The target is a barstar (barnase inhibitor) domain-containing protein from Mycobacteriales.

Target sequence: MTIALSQFLAPQLAPAPSVRGSAPVFGALDVGAPEFSGVRYQAPSGYRVRELRGKKMRTVAGVLDEFAAALQFPYYFGANKDAFDDCLRDLDDYLGSAEGYVVVIRDADQLLADAPQERAWLAEALSETADYWWQREIVFRVVVQGATEGLPSIGLHL

Starting minibinder sequence: MSPEQRRELKRLEKLAKRARELIEHLEDALEGDTTASPQEREAVFQFLQQQKAFLAAVRARIAAL

This is the structural model for those sequences.
Amino acid sequence: MTIALSQFLAPQLAPAPSVRGSAPVFGALDVGAPEFSGVRYQAPSGYRVRELRGKKMRTVAGVLDEFAAALQFPYYFGANKDAFDDCLRDLDDYLGSAEGYVVVIRDADQLLADAPQERAWLAEALSETADYWWQREIVFRVVVQGATEGLPSIGLHL
Amino acid sequence: MSPEQRRELKRLEKLAKRARELIEHLEDALEGDTTASPQEREAVFQFLQQQKAFLAAVRARIAAL
């Protein structure tokens, strides 16, 4: 079962105040590198799209470093999980105000491949981030190249 | 109704139509797709719930015009 990438990235309205914790984060595109490069052109105007390299993120430290570089976390970023959560809630300070923030990850089979038990941590951290922004009527989505065990995702097509 | 309100109504009605169509697609997929993992099915279910919340929010804004 798949949905169109454009449907996955579509704008959202804030939920009722009592609605919590249901935003999906990961959409998986099973396409080659040339087709995956096109994802940035499918995002609505007003979105910020940042590309991350799965090959650089085989460990938690790699995830922290690659996110910090790609999302322009401040120089005082402490490179730990708590600082990571805080920075993901301040993306407008780093990337500017936007209607959506889209993280695209190449080679997602490499993501935390040296620490696969940490994939649940990353999935939860990004899901909480998506809920934070959803409450503010801002889209937060992660599009991954390929599917990875331990990262629940919706299948996407172009 | 003002011209501004009329434009907003048309925008909201288009959003509601797209949301309804997506909700139907996702519900049909969950009913018919036996090949998805439990994790994939949960992700689709969560996305479906988000689309239902979006549709409810759109309808609330229409009612407030």
């Amino acid at each position: 079962m798949t949905i169109a990438l454009s449907q996955f990235l579509a704008p959202q309205l804030a939920p009722a105040p009592s609605v919590r914790g249901s935003a999906p984060v990961f959409g998986a595109l099973d396409v080659g590198a040339p087709e995956f490069s096109g994802v940035r052109y499918q995002a609505p105007s007003g979105y910020r799209v940042r590309e991350l390299r799965g090959k650089k993120m085989r460990t938690v430290a790699g995830v922290l470093d690659e996110f910090a570089a790609a999302l322009q976390f401040p120089y005082y970023f402490g490179a730990n999980k708590d600082a990571f959560d805080d920075c993901l809630r301040d993306l407008d300070d780093y990337l500017g105000s936007a209607e959506g923030y889209v993280v695209v990850i190449r080679d997602a089979d490499q993501l935390l491949a040296d620490a696969p038990q940490e994939r649940a941590w990353l999935a939860e951290a990004l899901s909480e981030t998506a809920d934070y922004w959803w409450q503010r009527e801002i889209v937060f989505r992660v599009v991954v190249q390929g599917a990875t065990e331990g990262l629940p995702s919706i299948g996407l097509h172009l | 109704m003002s011209p501004e309100q009329r434009r907003e109504l048309k925008r909201l009605e288009k959003l509601a139509k797209r949301a309804r169509e997506l909700i139907e697609h996702l519900e049909d997929a969950l009913e018919g797709d036996t090949t998805a993992s439990p994790q994939e099915r949960e992700a689709v279910f969560q996305f479906l719930q988000q689309q239902k919340a979006f549709l409810a929010a759109v309808r609330a804004r229409i009612a407030a015009l």

Every structure and binding outcome here is a computer prediction, not a measurement.

The first design pairs Phe47Lys with Gln51Ala in the binder's second helix. In the starting sequence, our initial baseline, Phe47 rests against the target's Ile3, Phe8, Pro24 and Ile154, while Gln51 only grazes its Gln12. The predicted interaction with the target suffers badly. No reliable bound arrangement emerges. Burying a charged lysine among nonpolar side chains is the likely problem, though the two mutations are not tested separately.

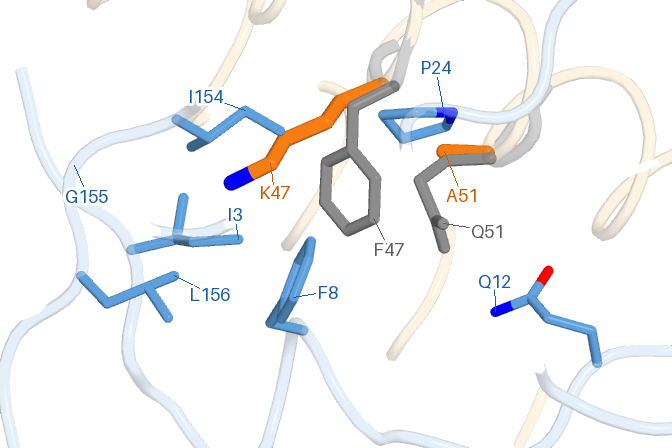
Phe47Lys and Gln51Ala, overlaid on the earlier pose near target Ile3, Phe8, Gln12, Pro24 and Ile154, with old side chains gray, new ones orange and target residues blue. Dashes in these pictures mark polar contacts in a single prediction; the text counts only contacts that most of the models share.

Gln39Gly removes a second-helix side chain that lies against the target's loop residue Pro152. If it is introduced, binding is expected to improve. Glycine hardly reaches Pro152, so added contact cannot explain the gain; perhaps the backbone settles more comfortably beside this loop. Gly39 enters the baseline.

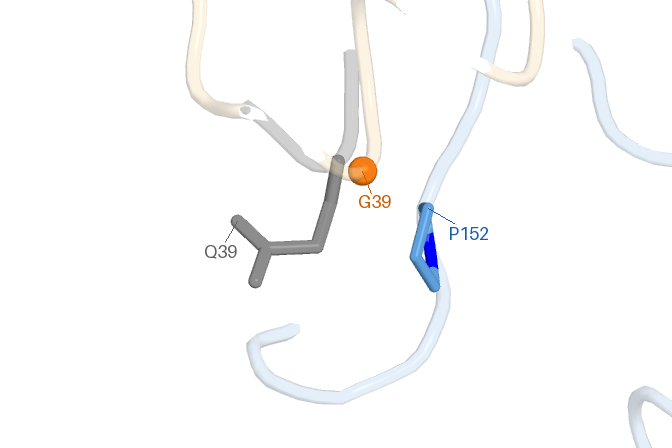
Gln39Gly beside target Pro152.

Phe47Tyr adds a hydroxyl to the ring that sits among the target's Ile3, Phe8, Pro24 and Ile154. Predicted binding is far worse than the baseline's. Tyrosine keeps the other contacts but loses Phe8, and binder Gln50 slips off target Gln12. This hydrophobic site probably has neither room nor a hydrogen-bonding partner for the hydroxyl, so being aromatic is not enough. Phe47 stays.

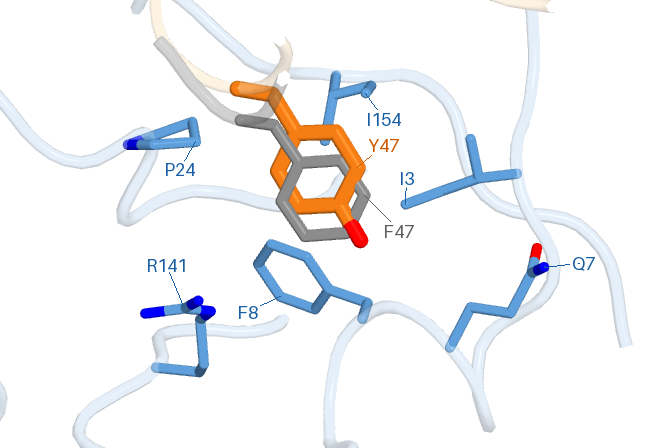
Phe47Tyr among target Ile3, Phe8, Pro24 and Ile154.

Next come Leu30Met and Gln50Trp. Leu30, in the first helix, brushes the target's Met1. Gln50, in the second, contacts the target's Gln12, Pro24 and Trp134 and hydrogen-bonds to its Arg141. The takeaway for this pair is that predicted binding deteriorates. Met30 now leans on Met1, and Trp50 adds target Ala23 to its neighbors, but the bond to Arg141 disappears. That polar link may be worth more than the extra packing, although either mutation could be responsible. Neither is kept.

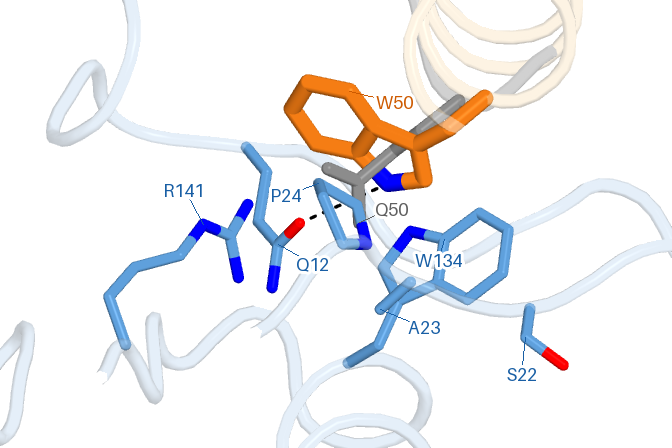
Gln50Trp near target Gln12, Ala23, Pro24, Trp134 and Arg141.

Consider Ala43Gly, Phe47Glu, Phe54Glu and Arg61His, all along the second helix. Ala43 touches the target's Ser153, Phe47 fills the hydrophobic site, and Phe54 covers the target's Gln12 and Leu13. Arg61 also touches Leu13 and forms a salt bridge with target Glu137. Relative to the baseline, predicted affinity is sharply lowered. The model finds no convincing way to dock this design, which is set aside. Replacing two interface rings with carboxylates, which are costly to strip of water, is a plausible cause, but individual effects are unresolved.

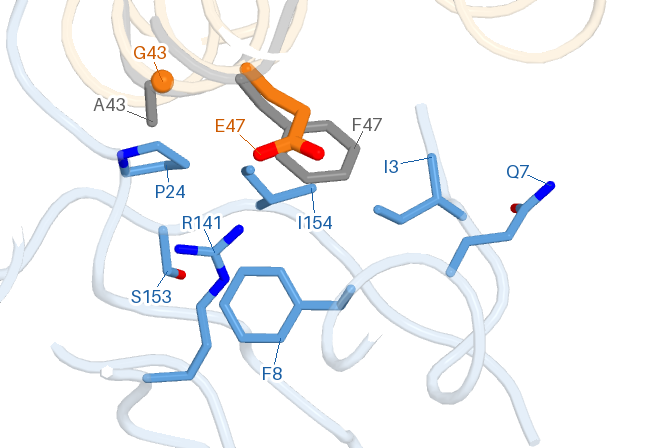
Phe47Glu and Ala43Gly, overlaid on the earlier pose near target Ile3, Phe8, Pro24, Ser153 and Ile154.

Leu22Met alters a first-helix residue that meets Gln7 on a target helix. Applied to the baseline, it disfavors predicted binding. Methionine keeps Gln7 and also reaches target Ile3, but elsewhere binder Asp33 loses its packing against target Met1, and binder Gln50 loses target Gln12 and Pro24. The longer side chain may nudge the whole binder out of position, a reason to look beyond the mutated residue. Leu22 is retained.

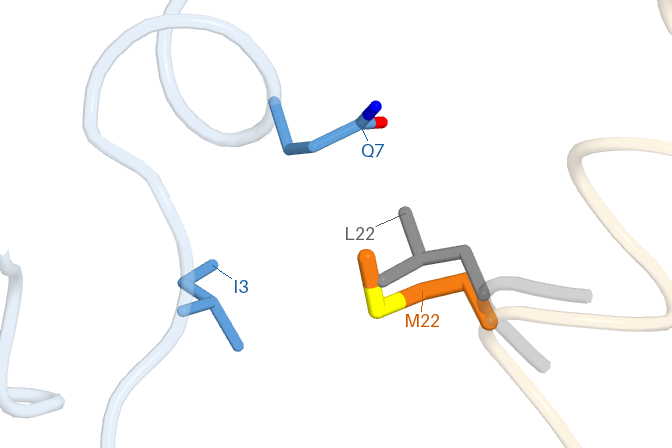
Leu22Met beside target Ile3 and Gln7.

Leu22Ala and Phe54Asp shrink the side chains facing the target's Gln7 and its Gln12–Leu13 loop, respectively. The modelled interaction suffers. Ala22 scarcely reaches Gln7. Asp54 still touches Gln12 and hydrogen-bonds to the Leu13 backbone, but no longer packs against Leu13. Contacts also shift around binder Ala43, Phe47 and Gln50. Lost nonpolar coverage at either mutated position could outweigh the new bond, and the baseline stands.

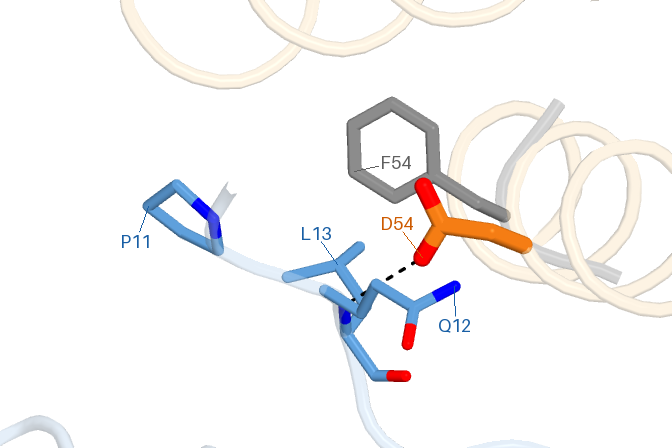
Phe54Asp beside target Pro11, Gln12 and Leu13.

Gln46Ala comes together with Phe54His. Gln46 skims the target's Ser22, Ala23 and Pro24, and Phe54 lies over its Gln12 and Leu13. With both introduced, binding is predicted to improve. Ala46 remains at the fringe, while His54 preserves the old packing and adds a hydrogen bond to the Leu13 backbone. Nearby, binder Gln51 bonds to target Gln12 and binder Val58 meets Leu13. Histidine offers both a flat ring and polar atoms, which may suit this loop better than aspartate does, though Ala46 could share the credit. Both mutations join the baseline.

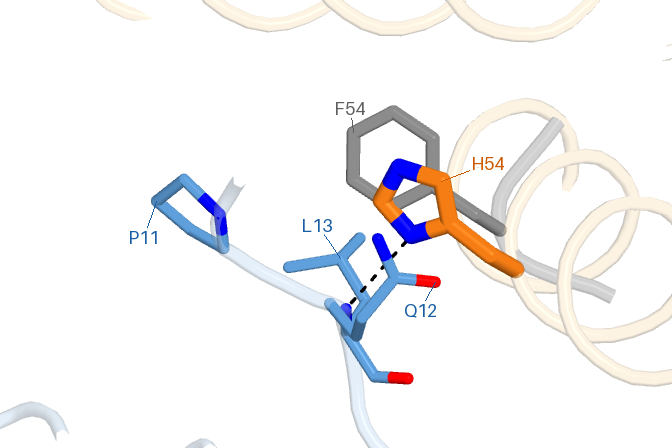
Phe54His beside target Pro11, Gln12 and Leu13.

Glu42Met changes a second-helix residue with no persistent target contact. Predicted binding is about equal to the baseline's. Methionine finds no lasting partner either, so its hydrophobic surface presumably has nothing to work with. Glu42 remains.

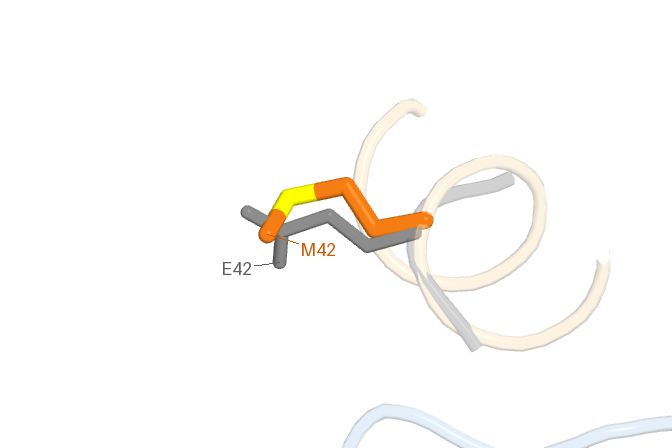
Glu42Met, with no target residue close enough to draw.

Arg61Gln removes the positive charge from the residue that touches target Leu13 and pairs with target Glu137. The takeaway here is that predicted binding holds steady. Gln61 loses the salt bridge and only brushes Leu13, while binder Ala46 settles against target Pro24. A salt bridge near the end of a helix may add little when water competes for both charges. The baseline keeps Arg61.

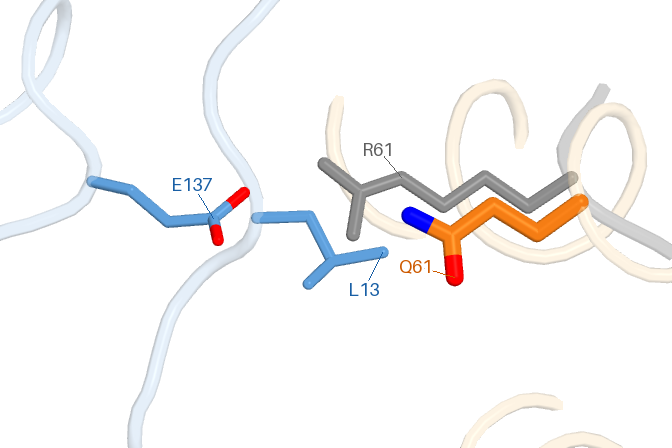
Arg61Gln near target Leu13 and Glu137.

Now consider Glu40Leu together with Arg61Gln. Glu40, early in the second helix, lightly touches the target's Met1, Ser153 and Gly155, and Arg61 has its Leu13 contact and Glu137 bridge. Computed affinity is greatly lowered relative to the baseline. Leu40 grazes only Ser153, Gln61 again gives up the bridge, and the binder's loop residue Asp33 loses its hydrogen bond to the Met1 backbone. Since Arg61Gln alone is neutral, suspicion falls on Glu40Leu or the combination. Glutamate may help organize the region around the target's N-terminus despite its faint contacts. The pair is dropped.

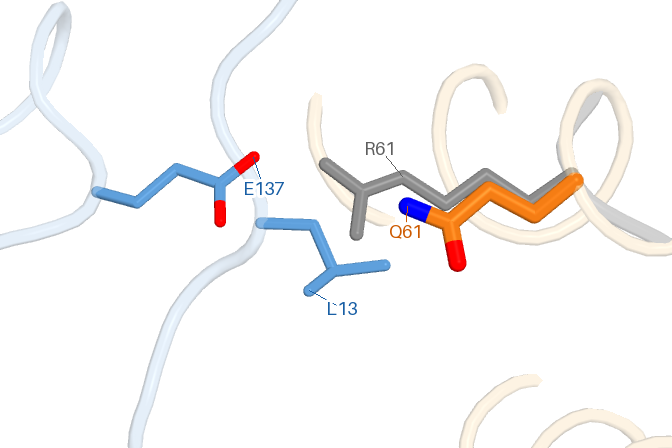
Arg61Gln shown with target Leu13 and Glu137.

The next design combines Asp33Glu, Ala43Glu, Gln50Glu and Arg61Tyr. On the target, Asp33 bonds to the Met1 backbone, Ala43 touches Pro152 and Ser153, Gln50 bonds to Arg141, and Arg61 pairs with Glu137. Applied to the baseline, these mutations strongly disfavor predicted binding. Glu33 loses the Met1 bond, while Glu43 keeps its neighbors. Glu50 forms a salt bridge with Arg141 but leaves target Gln12 and Pro24, and Tyr61 hydrogen-bonds to Glu137. The lost contacts or the added negative charge may outweigh these new links. No single mutation can be blamed, and none is kept.

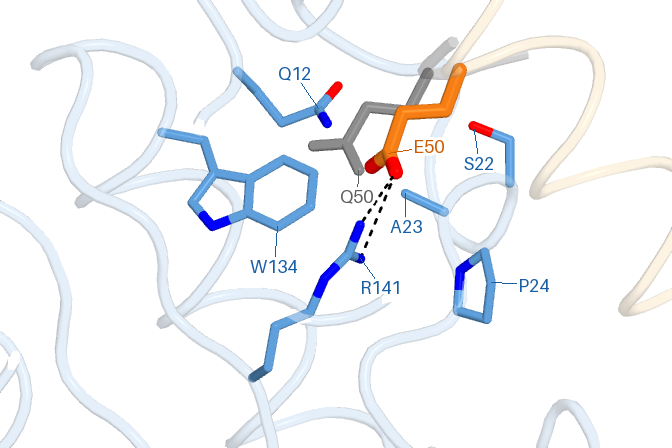
Gln50Glu near target Gln12, Ala23, Pro24, Trp134 and Arg141.

Ala43Gly and Ala53Leu trim one second-helix residue and enlarge another. Ala43 sits against the target's Pro152 and Ser153, and Ala53 against its Trp134. The predicted interaction is essentially unaffected. Gly43 makes only glancing contacts and Leu53 still rests on Trp134, while binder Glu42 picks up Pro152. Both mutations may be neutral, or their effects may cancel. The baseline is unchanged.

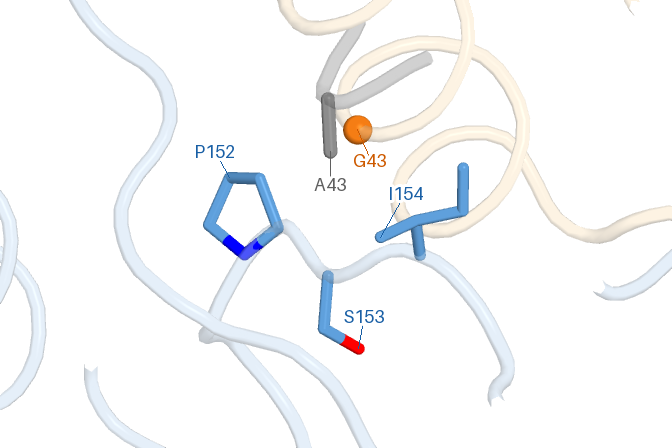
Ala43Gly near target Pro152, Ser153 and Ile154.

Ala43Ser puts a hydroxyl on the alanine facing target Pro152 and Ser153. If it is introduced, binding is expected to stay about the same. Serine hydrogen-bonds to the Ser153 backbone but no longer packs against Pro152, which looks like an even trade. It is not adopted.

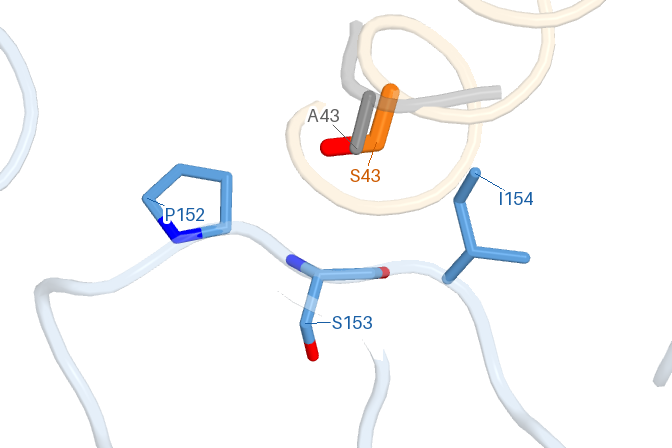
Ala43Ser beside target Pro152, Ser153 and Ile154.

Gln50Tyr and Arg61Val replace the binder's polar partners for target Arg141 and Glu137, respectively. Predicted binding is worse than the baseline's. Tyr50 lies against the target's Gly21, Ala23 and Trp134, giving up Gln12, Pro24 and the Arg141 bond, while Val61 hardly reaches target Leu13. Losing the Glu137 bridge is tolerated in Arg61Gln, so position 50 is the likelier cause, though valine is untested alone. Both are discarded.

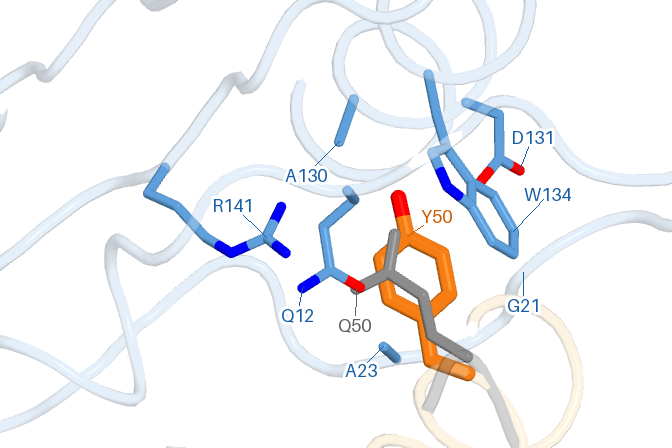
Gln50Tyr near target Gly21, Ala23, Trp134 and Arg141.

Another design combines His25Phe, Ala43Gly, Val44Ala and Ala53Leu. His25, in the first helix, hydrogen-bonds to the target's Thr2 backbone. Val44 touches the target's Met1 and Ile154, Ala43 its Pro152 and Ser153, and Ala53 its Trp134. The takeaway for this set is that predicted binding improves. Phe25 trades the bond for packing against Thr2 and target Ile3, Ala44 keeps both neighbors, and Leu53 spans Trp134 and target Val19. Gly43 touches only lightly, but binder Gly39 now forms a backbone-to-backbone hydrogen bond with Ser153.

Smaller side chains may let the helix draw closer while the new ring covers nonpolar surface. Ala43Gly and Ala53Leu are neutral as a pair, so the gain seems to need His25Phe, Val44Ala or both, possibly in concert with that pair. All four enter the baseline.

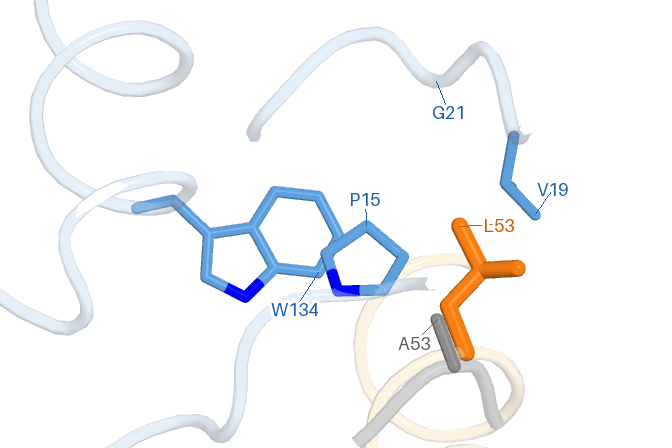
Ala53Leu near target Pro15, Val19, Gly21 and Trp134.

Consider Gln50Phe, at the residue that contacts the target's Gln12, Pro24 and Trp134 and bonds to its Arg141. Predicted affinity is lowered relative to the baseline. Phenylalanine touches all of these plus target Ala23, but cannot make the hydrogen bond, and binder Phe47 loses contact with Arg141. This lone mutation supports what the earlier combinations suggest: the site seems to prefer a neutral polar amide to a ring or a charge. Gln50 stays.

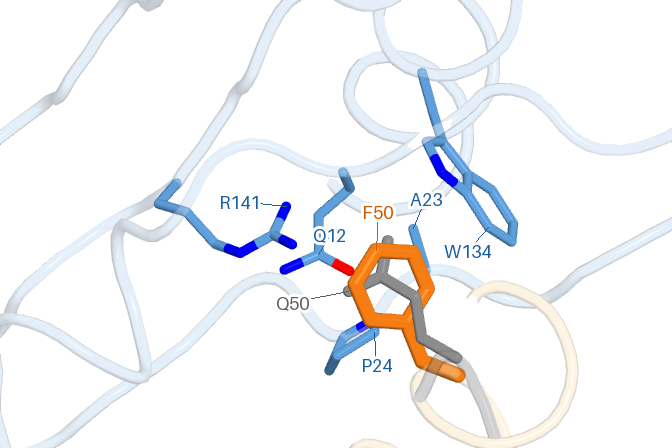
Gln50Phe among target Gln12, Ala23, Pro24, Trp134 and Arg141.

The best design overall carries His25Phe, Gln39Gly, Ala43Gly, Val44Ala, Gln46Ala, Ala53Leu and Phe54His. It has a confidently modelled interface and is predicted to bind far better than the starting minibinder.

Final sequence: MSPEQRRELKRLEKLAKRARELIEFLEDALEGDTTASPGEREGAFAFLQQQKLHLAAVRARIAAL

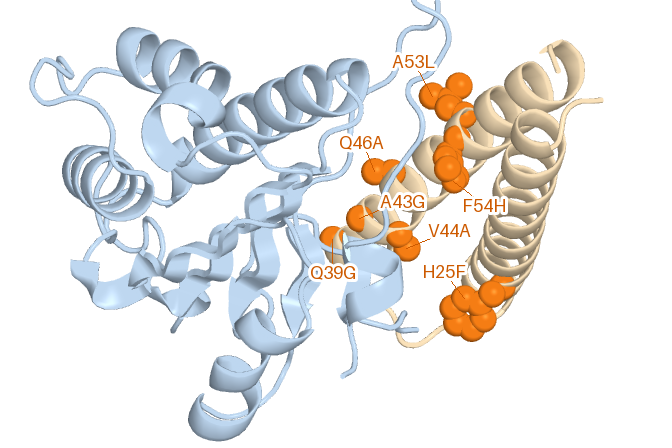
The final complex, with the target pale blue, the binder pale orange and side chains that differ from the start as orange spheres.

The predictions favor a binder built around Phe47, in the target's hydrophobic site of Ile3, Phe8, Pro24 and Ile154, and Gln50, hydrogen-bonded to the target's Arg141. Around these, they favor Leu22 against target Gln7 and small residues at binder positions 39, 43 and 44 beside the target's Pro152–Ile154 stretch. Support for His54 on the target's Gln12–Leu13 loop, Phe25 over its Thr2 and Ile3, and Leu53 on its Trp134 comes from combined mutations, as does that for Gly43, Ala44 and Ala46. Binder Asp33 and Glu40 appear worth preserving near target Met1, whereas positions 42 and 61 each tolerate a substitution.

The predictions argue against a hydroxyl or charge at binder position 47, an aromatic ring at 50, methionine at 22 and, less certainly, acidic residues at 50 or 54. They favor keeping the central packing and the Arg141 hydrogen bond intact over adding contacts that disturb them.